# An antibody Fv against ecotin

The Fv covered a patch of ecotin made of strands and their neighbouring loops, where basic side chains lay among small and hydrophobic residues. Every structure and binding effect described here was predicted by computation, not measured.

Ecotin sequence: MQASIQNRIFFGLVVLWSTTVLEPLRAIPRMDLNDYPQPIAGHQRWVIQLPGLLAKSSDPGLSTNAVDWRVQLIVGRTIQLVCNQYHLAGQGLRMERFQGAEQRMLYSVAGAVKVMSTRMVCPPDEPKRESFLVLGSKPYLVPYNASFPIVVDVPDGLEVRWRLWKAEITQREAIKL

Starting Fv: VH: QVQLQESGPGLVKPSETLSLTCTVSGFSSSLYFDHWVRQAPGKGLEWLGVISSKGLGNYNTPFTSRLTISVDTSKNQFSLKLSSVTAADTAVYYCARDDDDDNVHWGQGTLVTVSS VL: EIVLTQSPDFQSVTPKEKVTITCRASQSAYSALHWYQQKPDQSPKLLIKHVSVLASGIPSRFSGSGSGTDFTLTINSLEAEDAATYYCQQEWDLPETFGQGTKLEIK

Structure prediction before any mutation:
Amino acid sequence: MQASIQNRIFFGLVVLWSTTVLEPLRAIPRMDLNDYPQPIAGHQRWVIQLPGLLAKSSDPGLSTNAVDWRVQLIVGRTIQLVCNQYHLAGQGLRMERFQGAEQRMLYSVAGAVKVMSTRMVCPPDEPKRESFLVLGSKPYLVPYNASFPIVVDVPDGLEVRWRLWKAEITQREAIKL
Amino acid sequence: QVQLQESGPGLVKPSETLSLTCTVSGFSSSLYFDHWVRQAPGKGLEWLGVISSKGLGNYNTPFTSRLTISVDTSKNQFSLKLSSVTAADTAVYYCARDDDDDNVHWGQGTLVTVSS
Amino acid sequence: EIVLTQSPDFQSVTPKEKVTITCRASQSAYSALHWYQQKPDQSPKLLIKHVSVLASGIPSRFSGSGSGTDFTLTINSLEAEDAATYYCQQEWDLPETFGQGTKLEIK
Repeated sequence: MQASIQNRIFFGLVVLWSTTVLEPLRAIPRMDLNDYPQPIAGHQRWVIQLPGLLAKSSDPGLSTNAVDWRVQLIVGRTIQLVCNQYHLAGQGLRMERFQGAEQRMLYSVAGAVKVMSTRMVCPPDEPKRESFLVLGSKPYLVPYNASFPIVVDVPDGLEVRWRLWKAEITQREAIKL
Repeated sequence: QVQLQESGPGLVKPSETLSLTCTVSGFSSSLYFDHWVRQAPGKGLEWLGVISSKGLGNYNTPFTSRLTISVDTSKNQFSLKLSSVTAADTAVYYCARDDDDDNVHWGQGTLVTVSS
Repeated sequence: EIVLTQSPDFQSVTPKEKVTITCRASQSAYSALHWYQQKPDQSPKLLIKHVSVLASGIPSRFSGSGSGTDFTLTINSLEAEDAATYYCQQEWDLPETFGQGTKLEIK
């Protein structure tokens, strides 16, 4: 958790046993981003630091081998909505190549991102609710590699989330025709 | 050189439908956002709506029931229809295209007068 | 709806002077704020995109700054051809909106 940050990992008087977390040992807290090109104007940089492999695999049906894992990158924004359907329109994520970046992973959203919606007339007393709109129609998946940060530059106001996809251990045979 | 040109009747009778077409030349991107903006005489700019090259779009709230914006990517054209017009719809109508590099290209504008 | 309020509505300015126009948004537009120039009988022309990025072909005497709800367009050494009406425009929320405009005249 974070502010923790991992909990533990935590904070100042922090860490020894263990509750909320962390002295950064020799690691630069933002993962030494000096070698990355600066984000373009109007963009905000987000960083994902994947945990190293840990002993706590909780589902015995899923692979514990990181080559069978993917990281889904999720770009979106929270909006207040009533009865209309909303979506984000624009270009999706792309991987950026830059000089000297053999193993570094930089991703960006280029171009405009616009909120689009239906235009139904909503009842005046309909309660508002929050929804997180995601950019793109397909999951954007990248390899799991905890040795390097994942750096994502997106238009200001958008946010970056992530989650893991893990393959099952069991393979099943297709029907031969 | 990207160029946008509005075309359509300059005079429309009240209660009829205002219809304009914007033709785009010199443009080759597959993702763009097409806007209609109008300006009543002596007044400021008013955004009417947008349509993407994928056919999704939105209209400004006062125009939801009267406005239709369409795109024809094969002809590199997009259009405006505004039904049930009144004198308050008299304005210069501009088309604009927002490309995938955040450049915006504007037409020259066409005056549409709503009068009997 | 994000309402954009510009200040001033009108300004008469001596050539070579610095001009500042402000745009205040009723709620955050983040960095989705742009500036347009419109001369009489002409279409709007994009000057500044995303708060501070000059559009192609725009002279370096124009600059933009700000964030969130408060934005500024600056002309550092006004030239005669800069007499025009200036609009801020946001595209963060629907509907997209323009400020009411600021007319600059040359003294």

Binder residues are marked HC or LC, for heavy or light chain, and unmarked residues are ecotin's. Numbering is sequential along each chain.

At the start, ecotin's Lys114 formed salt bridges with HC Asp98, LC Glu91 and LC Glu96, while HC Phe33 and HC Val50 lay against Met116. The heavy chain also reached Arg119, and the light chain covered Arg77 and the loop from Asp156 to Leu158. Each variant was made from, and compared with, the best design so far, called the baseline.

## The Ser117 strand and surrounding loops

With HC Asn58 to Ile, predicted binding deteriorated against the baseline. The asparagine had hydrogen-bonded to Ser117, whereas isoleucine only grazed it, suggesting that this spot needed a polar partner. The edit was dropped.

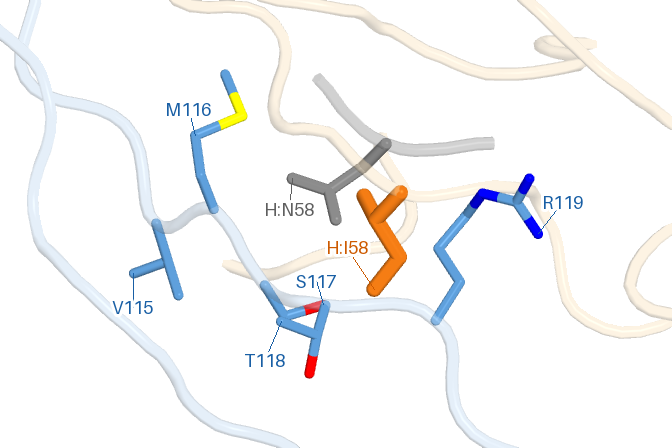
HC Asn58 to Ile beside ecotin's Val115 through Arg119, with the old side chain gray, the new one orange and target residues blue. These views use one predicted model apiece and draw its polar contacts as dashes; the discussion ignores those that don't recur across predictions.

Once HC Asp100 to Met, HC Asp102 to Gly and LC Leu94 to Met were combined, binding was expected to increase. HC Met100 still rested against Gln91 but lost the backbone hydrogen bond to it, and HC Gly102 gave up the aspartate's bond to the Ala112 backbone. LC Met94 lay against Lys114, where leucine had met Val115 and Met116. Elsewhere, LC Val53 gained contact with Ala41 and HC Leu31 left Gly90. This variant alone could not apportion the credit, and all three edits entered the baseline.

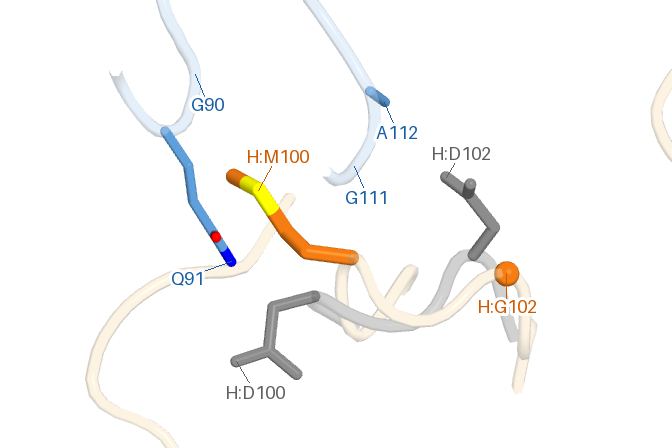
HC Asp100 to Met and HC Asp102 to Gly, with ecotin's Gly90, Gln91, Gly111 and Ala112.

The computed outcome for LC Ser31 to Ala was a wash. Alanine kept the contact with Gly42 but lost serine's packing and hydrogen bond with Asp156. That bond may have been worth little more than one to water. The baseline kept serine.

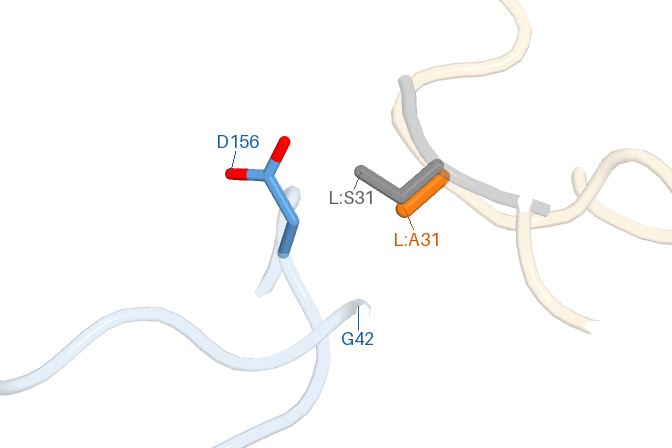
LC Ser31 to Ala, with ecotin's Gly42 and Asp156.

## Around Lys114

Taken together, HC Phe33 to Lys, LC Tyr30 to Gly and LC Glu96 to Gln appeared to disfavor predicted binding strongly, and were discarded. The variant could not be placed reliably on ecotin, so its contacts were unknown. In the baseline, the phenylalanine had covered Ala89, Ala112, Lys114 and Met116, the tyrosine had lain over Asp156 and Gly157, and the glutamate had paired with Lys114. Removing both rings while making the surroundings of Lys114 more positive plausibly explained the loss.

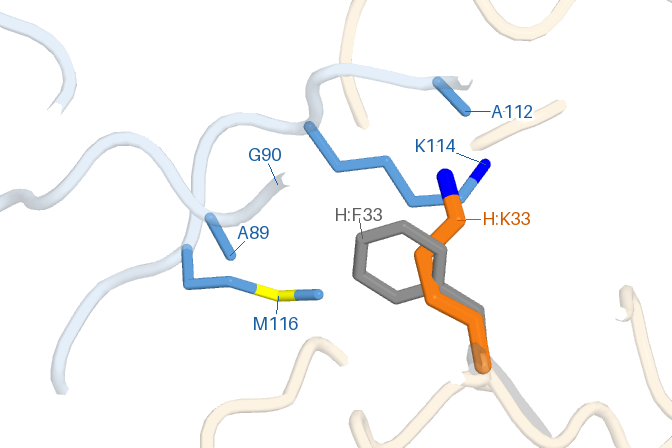
HC Phe33 to Lys, laid onto the earlier design's pose, with ecotin's Ala89, Ala112, Lys114 and Met116.

The Fv carrying HC His35 to Thr outperformed the baseline in modelled binding and replaced it. Histidine had only brushed Lys114, and threonine made no lasting contact with ecotin. However, HC Val50 now reached Lys114, and the backbones of HC Thr64 and HC Leu67 hydrogen-bonded to Arg119. The benefit was probably indirect, with a smaller side chain letting its neighbours settle closer.

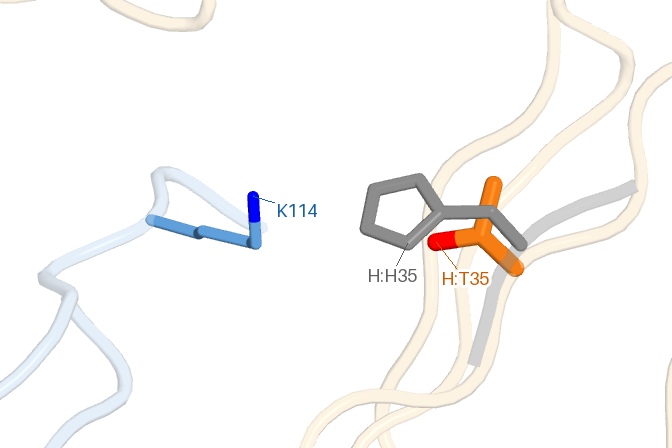
HC His35 to Thr, with ecotin's Lys114.

HC Tyr59 to Glu, HC Asp98 to Trp and LC Val53 to Trp together appeared to impair predicted binding severely. The glutamate added a salt bridge to the existing contact with Arg119, and LC Trp53 extended valine's contact with Ala41 to Ile40 and hydrogen-bonded to the Ala41 backbone. HC Asp98 had by now only skimmed Ala112, and its replacement found no steady partner. Meanwhile, HC Thr64 lost its bond to Arg119 and LC Met94 left Lys114. The added bulk may have disturbed the fit, but no edit could be singled out, and none was kept.

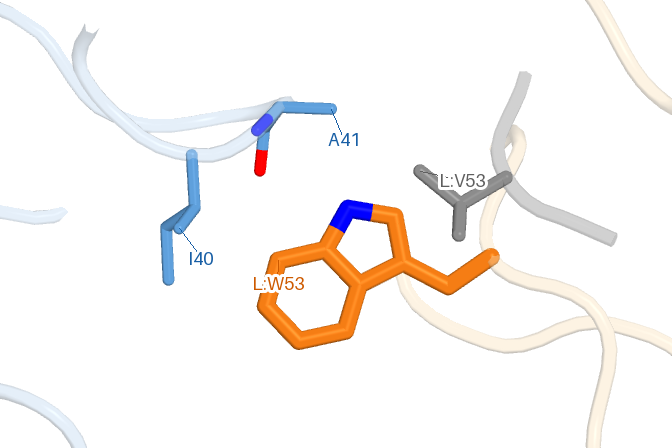
LC Val53 to Trp, with ecotin's Ile40 and Ala41.

With HC Asp98 to Ser, computed binding held steady, and the baseline stood. Serine made no stable contact, but the aspartate, no longer paired with Lys114 and only glancing off Ala112, apparently had little to lose.

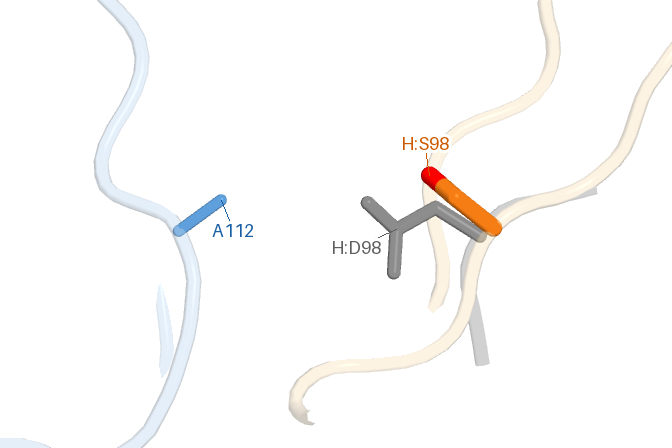
HC Asp98 to Ser, with ecotin's Ala112.

After LC Glu96 to Tyr, binding was expected to decrease. The ring leaned on Lys114 but could not form glutamate's salt bridge. HC Asp98 paired with the lysine again, yet packing was lost between HC Leu31 and Gln91, HC Phe33 and Ala112, and HC Val50 and Lys114. The baseline kept glutamate.

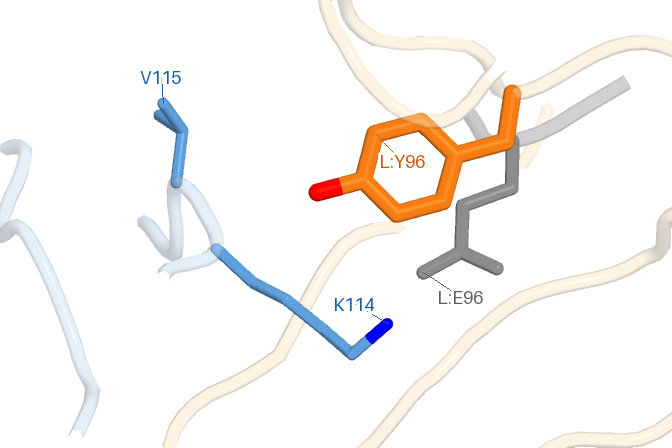
LC Glu96 to Tyr, with ecotin's Lys114 and Val115.

The predicted outcome for LC Glu96 to Leu was a large loss, leaving the baseline unchanged. Leucine gave up the salt bridge and, unlike tyrosine, held no contact in its place. HC Asp98 again took up Lys114, so an acid there seemed a poor substitute for one at LC position 96.

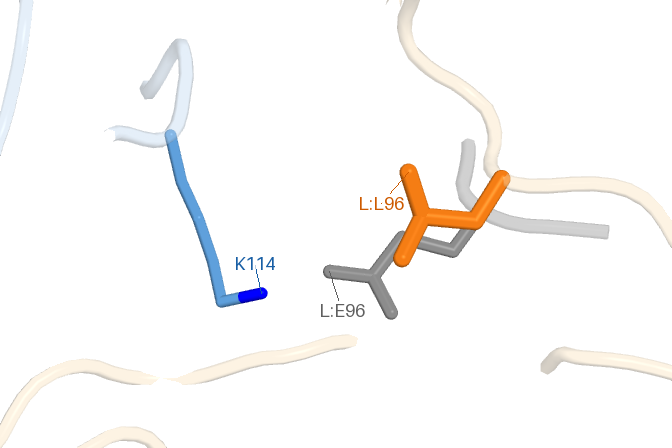
LC Glu96 to Leu, with ecotin's Lys114.

## Light-chain packing surfaces

Taken on its own, LC Tyr30 to Ser appeared to disfavor modelled binding heavily, and was set aside. Serine hydrogen-bonded to the Asp156 backbone in place of the ring's packing over Asp156 and Gly157. LC Ser31 also left Gly42, though HC Met100 gained Gly90. Glycine leaves the backbone exposed, and a flat ring probably suited that surface much better than a small polar group.

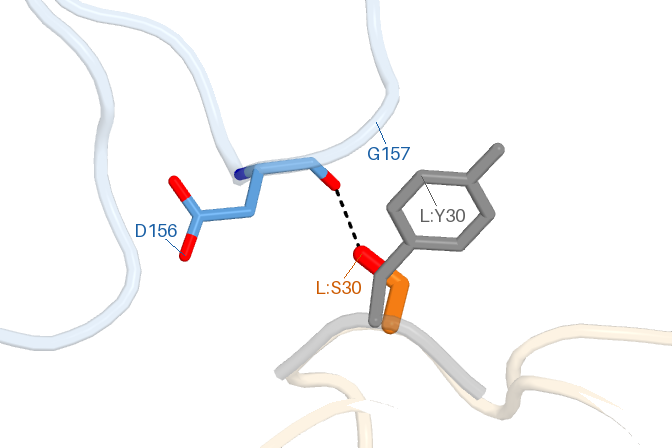
LC Tyr30 to Ser, with ecotin's Asp156 and Gly157.

The Fv carrying LC Met94 to Leu underperformed the baseline in predicted binding. Methionine had touched both Lys114 and Val115, whereas leucine reached only Val115. This reversal isolated one of the earlier combined edits and suggested that the longer, unbranched side chain fitted better along the lysine. Methionine stayed.

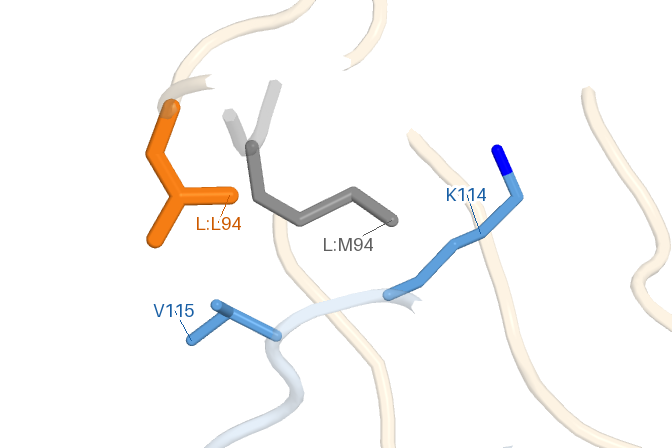
LC Met94 to Leu, with ecotin's Lys114 and Val115.

## From the Ser117 backbone to Arg77

HC Gly57 to Thr appeared to improve computed binding, and joined the baseline. Glycine had hardly met Met116 and Ser117, while threonine formed a backbone-to-backbone hydrogen bond with Ser117. Glycine has the same backbone groups, so threonine presumably helped by restraining the loop in a suitable shape. HC Thr68 also gained a hydrogen bond to Arg119, the LC Ser31 backbone bonded to Asp156, and HC Met100 reached Gly90.

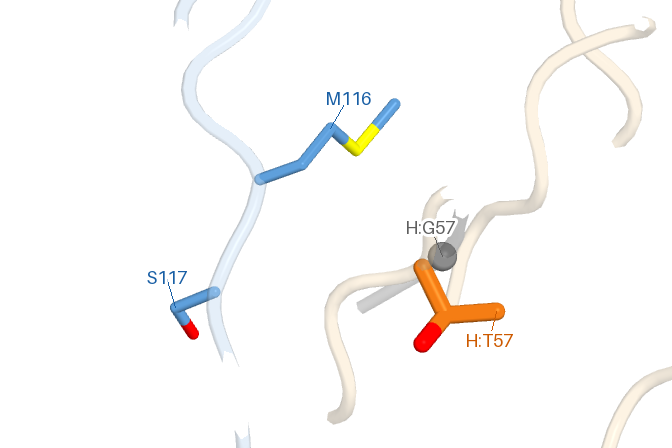
HC Gly57 to Thr, with ecotin's Met116 and Ser117.

With HC Leu56 to Trp, HC Thr57 to Ile and LC Asp93 to Ser, predicted binding deteriorated, and the baseline stood. Tryptophan added Ser117 to leucine's contacts with His87 and Met116, and isoleucine kept the backbone bond while touching Arg119. Serine, however, lost the salt bridge to Arg77. Packing also lapsed between HC Leu31 and Gln91, HC Asn58 and Met116, and HC Thr64 and Arg119. Any of the edits could have contributed.

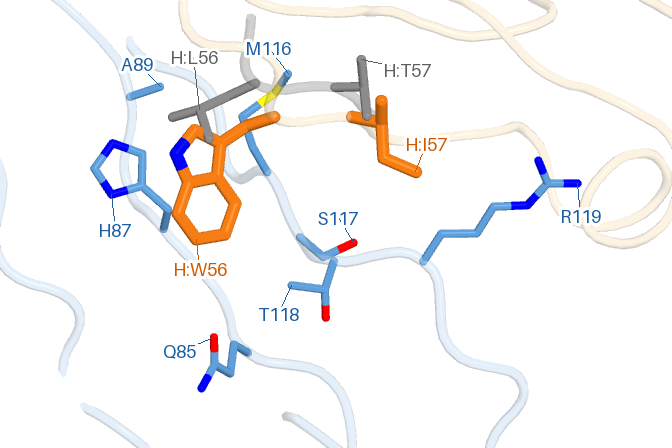
HC Leu56 to Trp and HC Thr57 to Ile, with ecotin's His87, Met116, Ser117 and Arg119.

After LC Asp93 to Asn, binding was expected to stay level. A hydrogen bond to Arg77 replaced the salt bridge, implying that a neutral polar partner could suffice. The baseline retained aspartate.

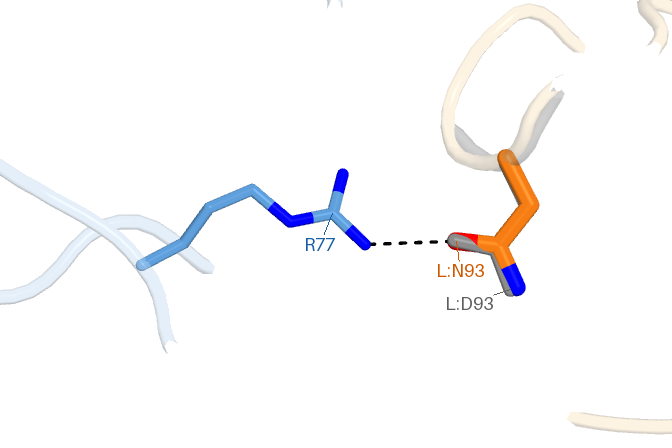
LC Asp93 to Asn, with ecotin's Arg77.

## The Gly90 and Gly111 loops and their neighbours

The modelled outcome for HC Met100 to Ser, LC Ser31 to Arg and LC Glu96 to Gln was a large loss, and none was kept. Serine made only fleeting contacts where methionine had covered Gly90, Gly111 and Ala112. Arginine touched Asp156 without the former hydrogen bonds, and glutamine scarcely reached Lys114, which turned again to HC Asp98. HC Val50 left Lys114, and LC His50 left Ala41. The single edits at LC position 96 made the missing glutamate a likely contributor, though its share was not isolated.

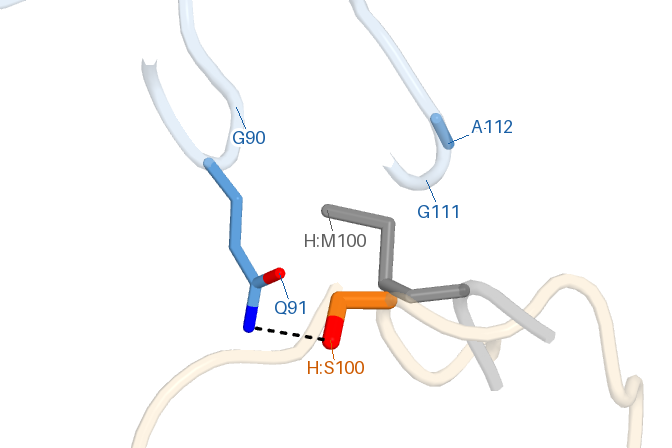
HC Met100 to Ser, with ecotin's Gly90, Gln91, Gly111 and Ala112.

## The whole interface

The best design combined HC His35 to Thr, HC Gly57 to Thr, HC Asp100 to Met, HC Asp102 to Gly and LC Leu94 to Met. It was predicted to bind far better than the start, with a confidently modelled interface.

Final Fv: VH: QVQLQESGPGLVKPSETLSLTCTVSGFSSSLYFDTWVRQAPGKGLEWLGVISSKGLTNYNTPFTSRLTISVDTSKNQFSLKLSSVTAADTAVYYCARDDMDGNVHWGQGTLVTVSS VL: EIVLTQSPDFQSVTPKEKVTITCRASQSAYSALHWYQQKPDQSPKLLIKHVSVLASGIPSRFSGSGSGTDFTLTINSLEAEDAATYYCQQEWDMPETFGQGTKLEIK

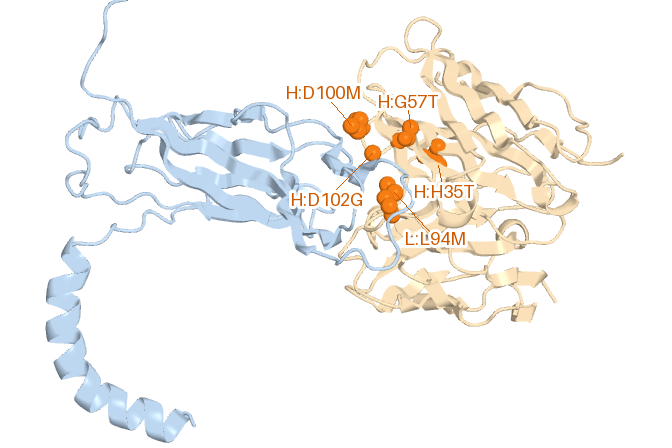
The final complex, with ecotin pale blue, the Fv pale orange and side chains that differ from the start as orange spheres.

The predictions favored a binder that surrounded Lys114, meeting its charge with LC Glu91 and LC Glu96 and flanking it with hydrophobic HC Phe33, HC Val50 and LC Met94. They also favored an aromatic ring at LC position 30, threonine over histidine at HC 35, threonine over glycine at HC 57, and a hydrogen-bonding side chain at HC 58. The heavy-chain framework held Arg119, and LC Trp92 covered Arg77, Gly157 and Leu158, although these binder residues were never edited.

LC Ser31, LC Asp93 and HC Asp98 each tolerated a modest substitution. The changes to avoid, by these predictions, were removing the acid at LC 96, shrinking LC Tyr30 and making HC Asn58 hydrophobic. Both combinations that introduced tryptophan also fared worse, gaining local contacts while losing others across the interface.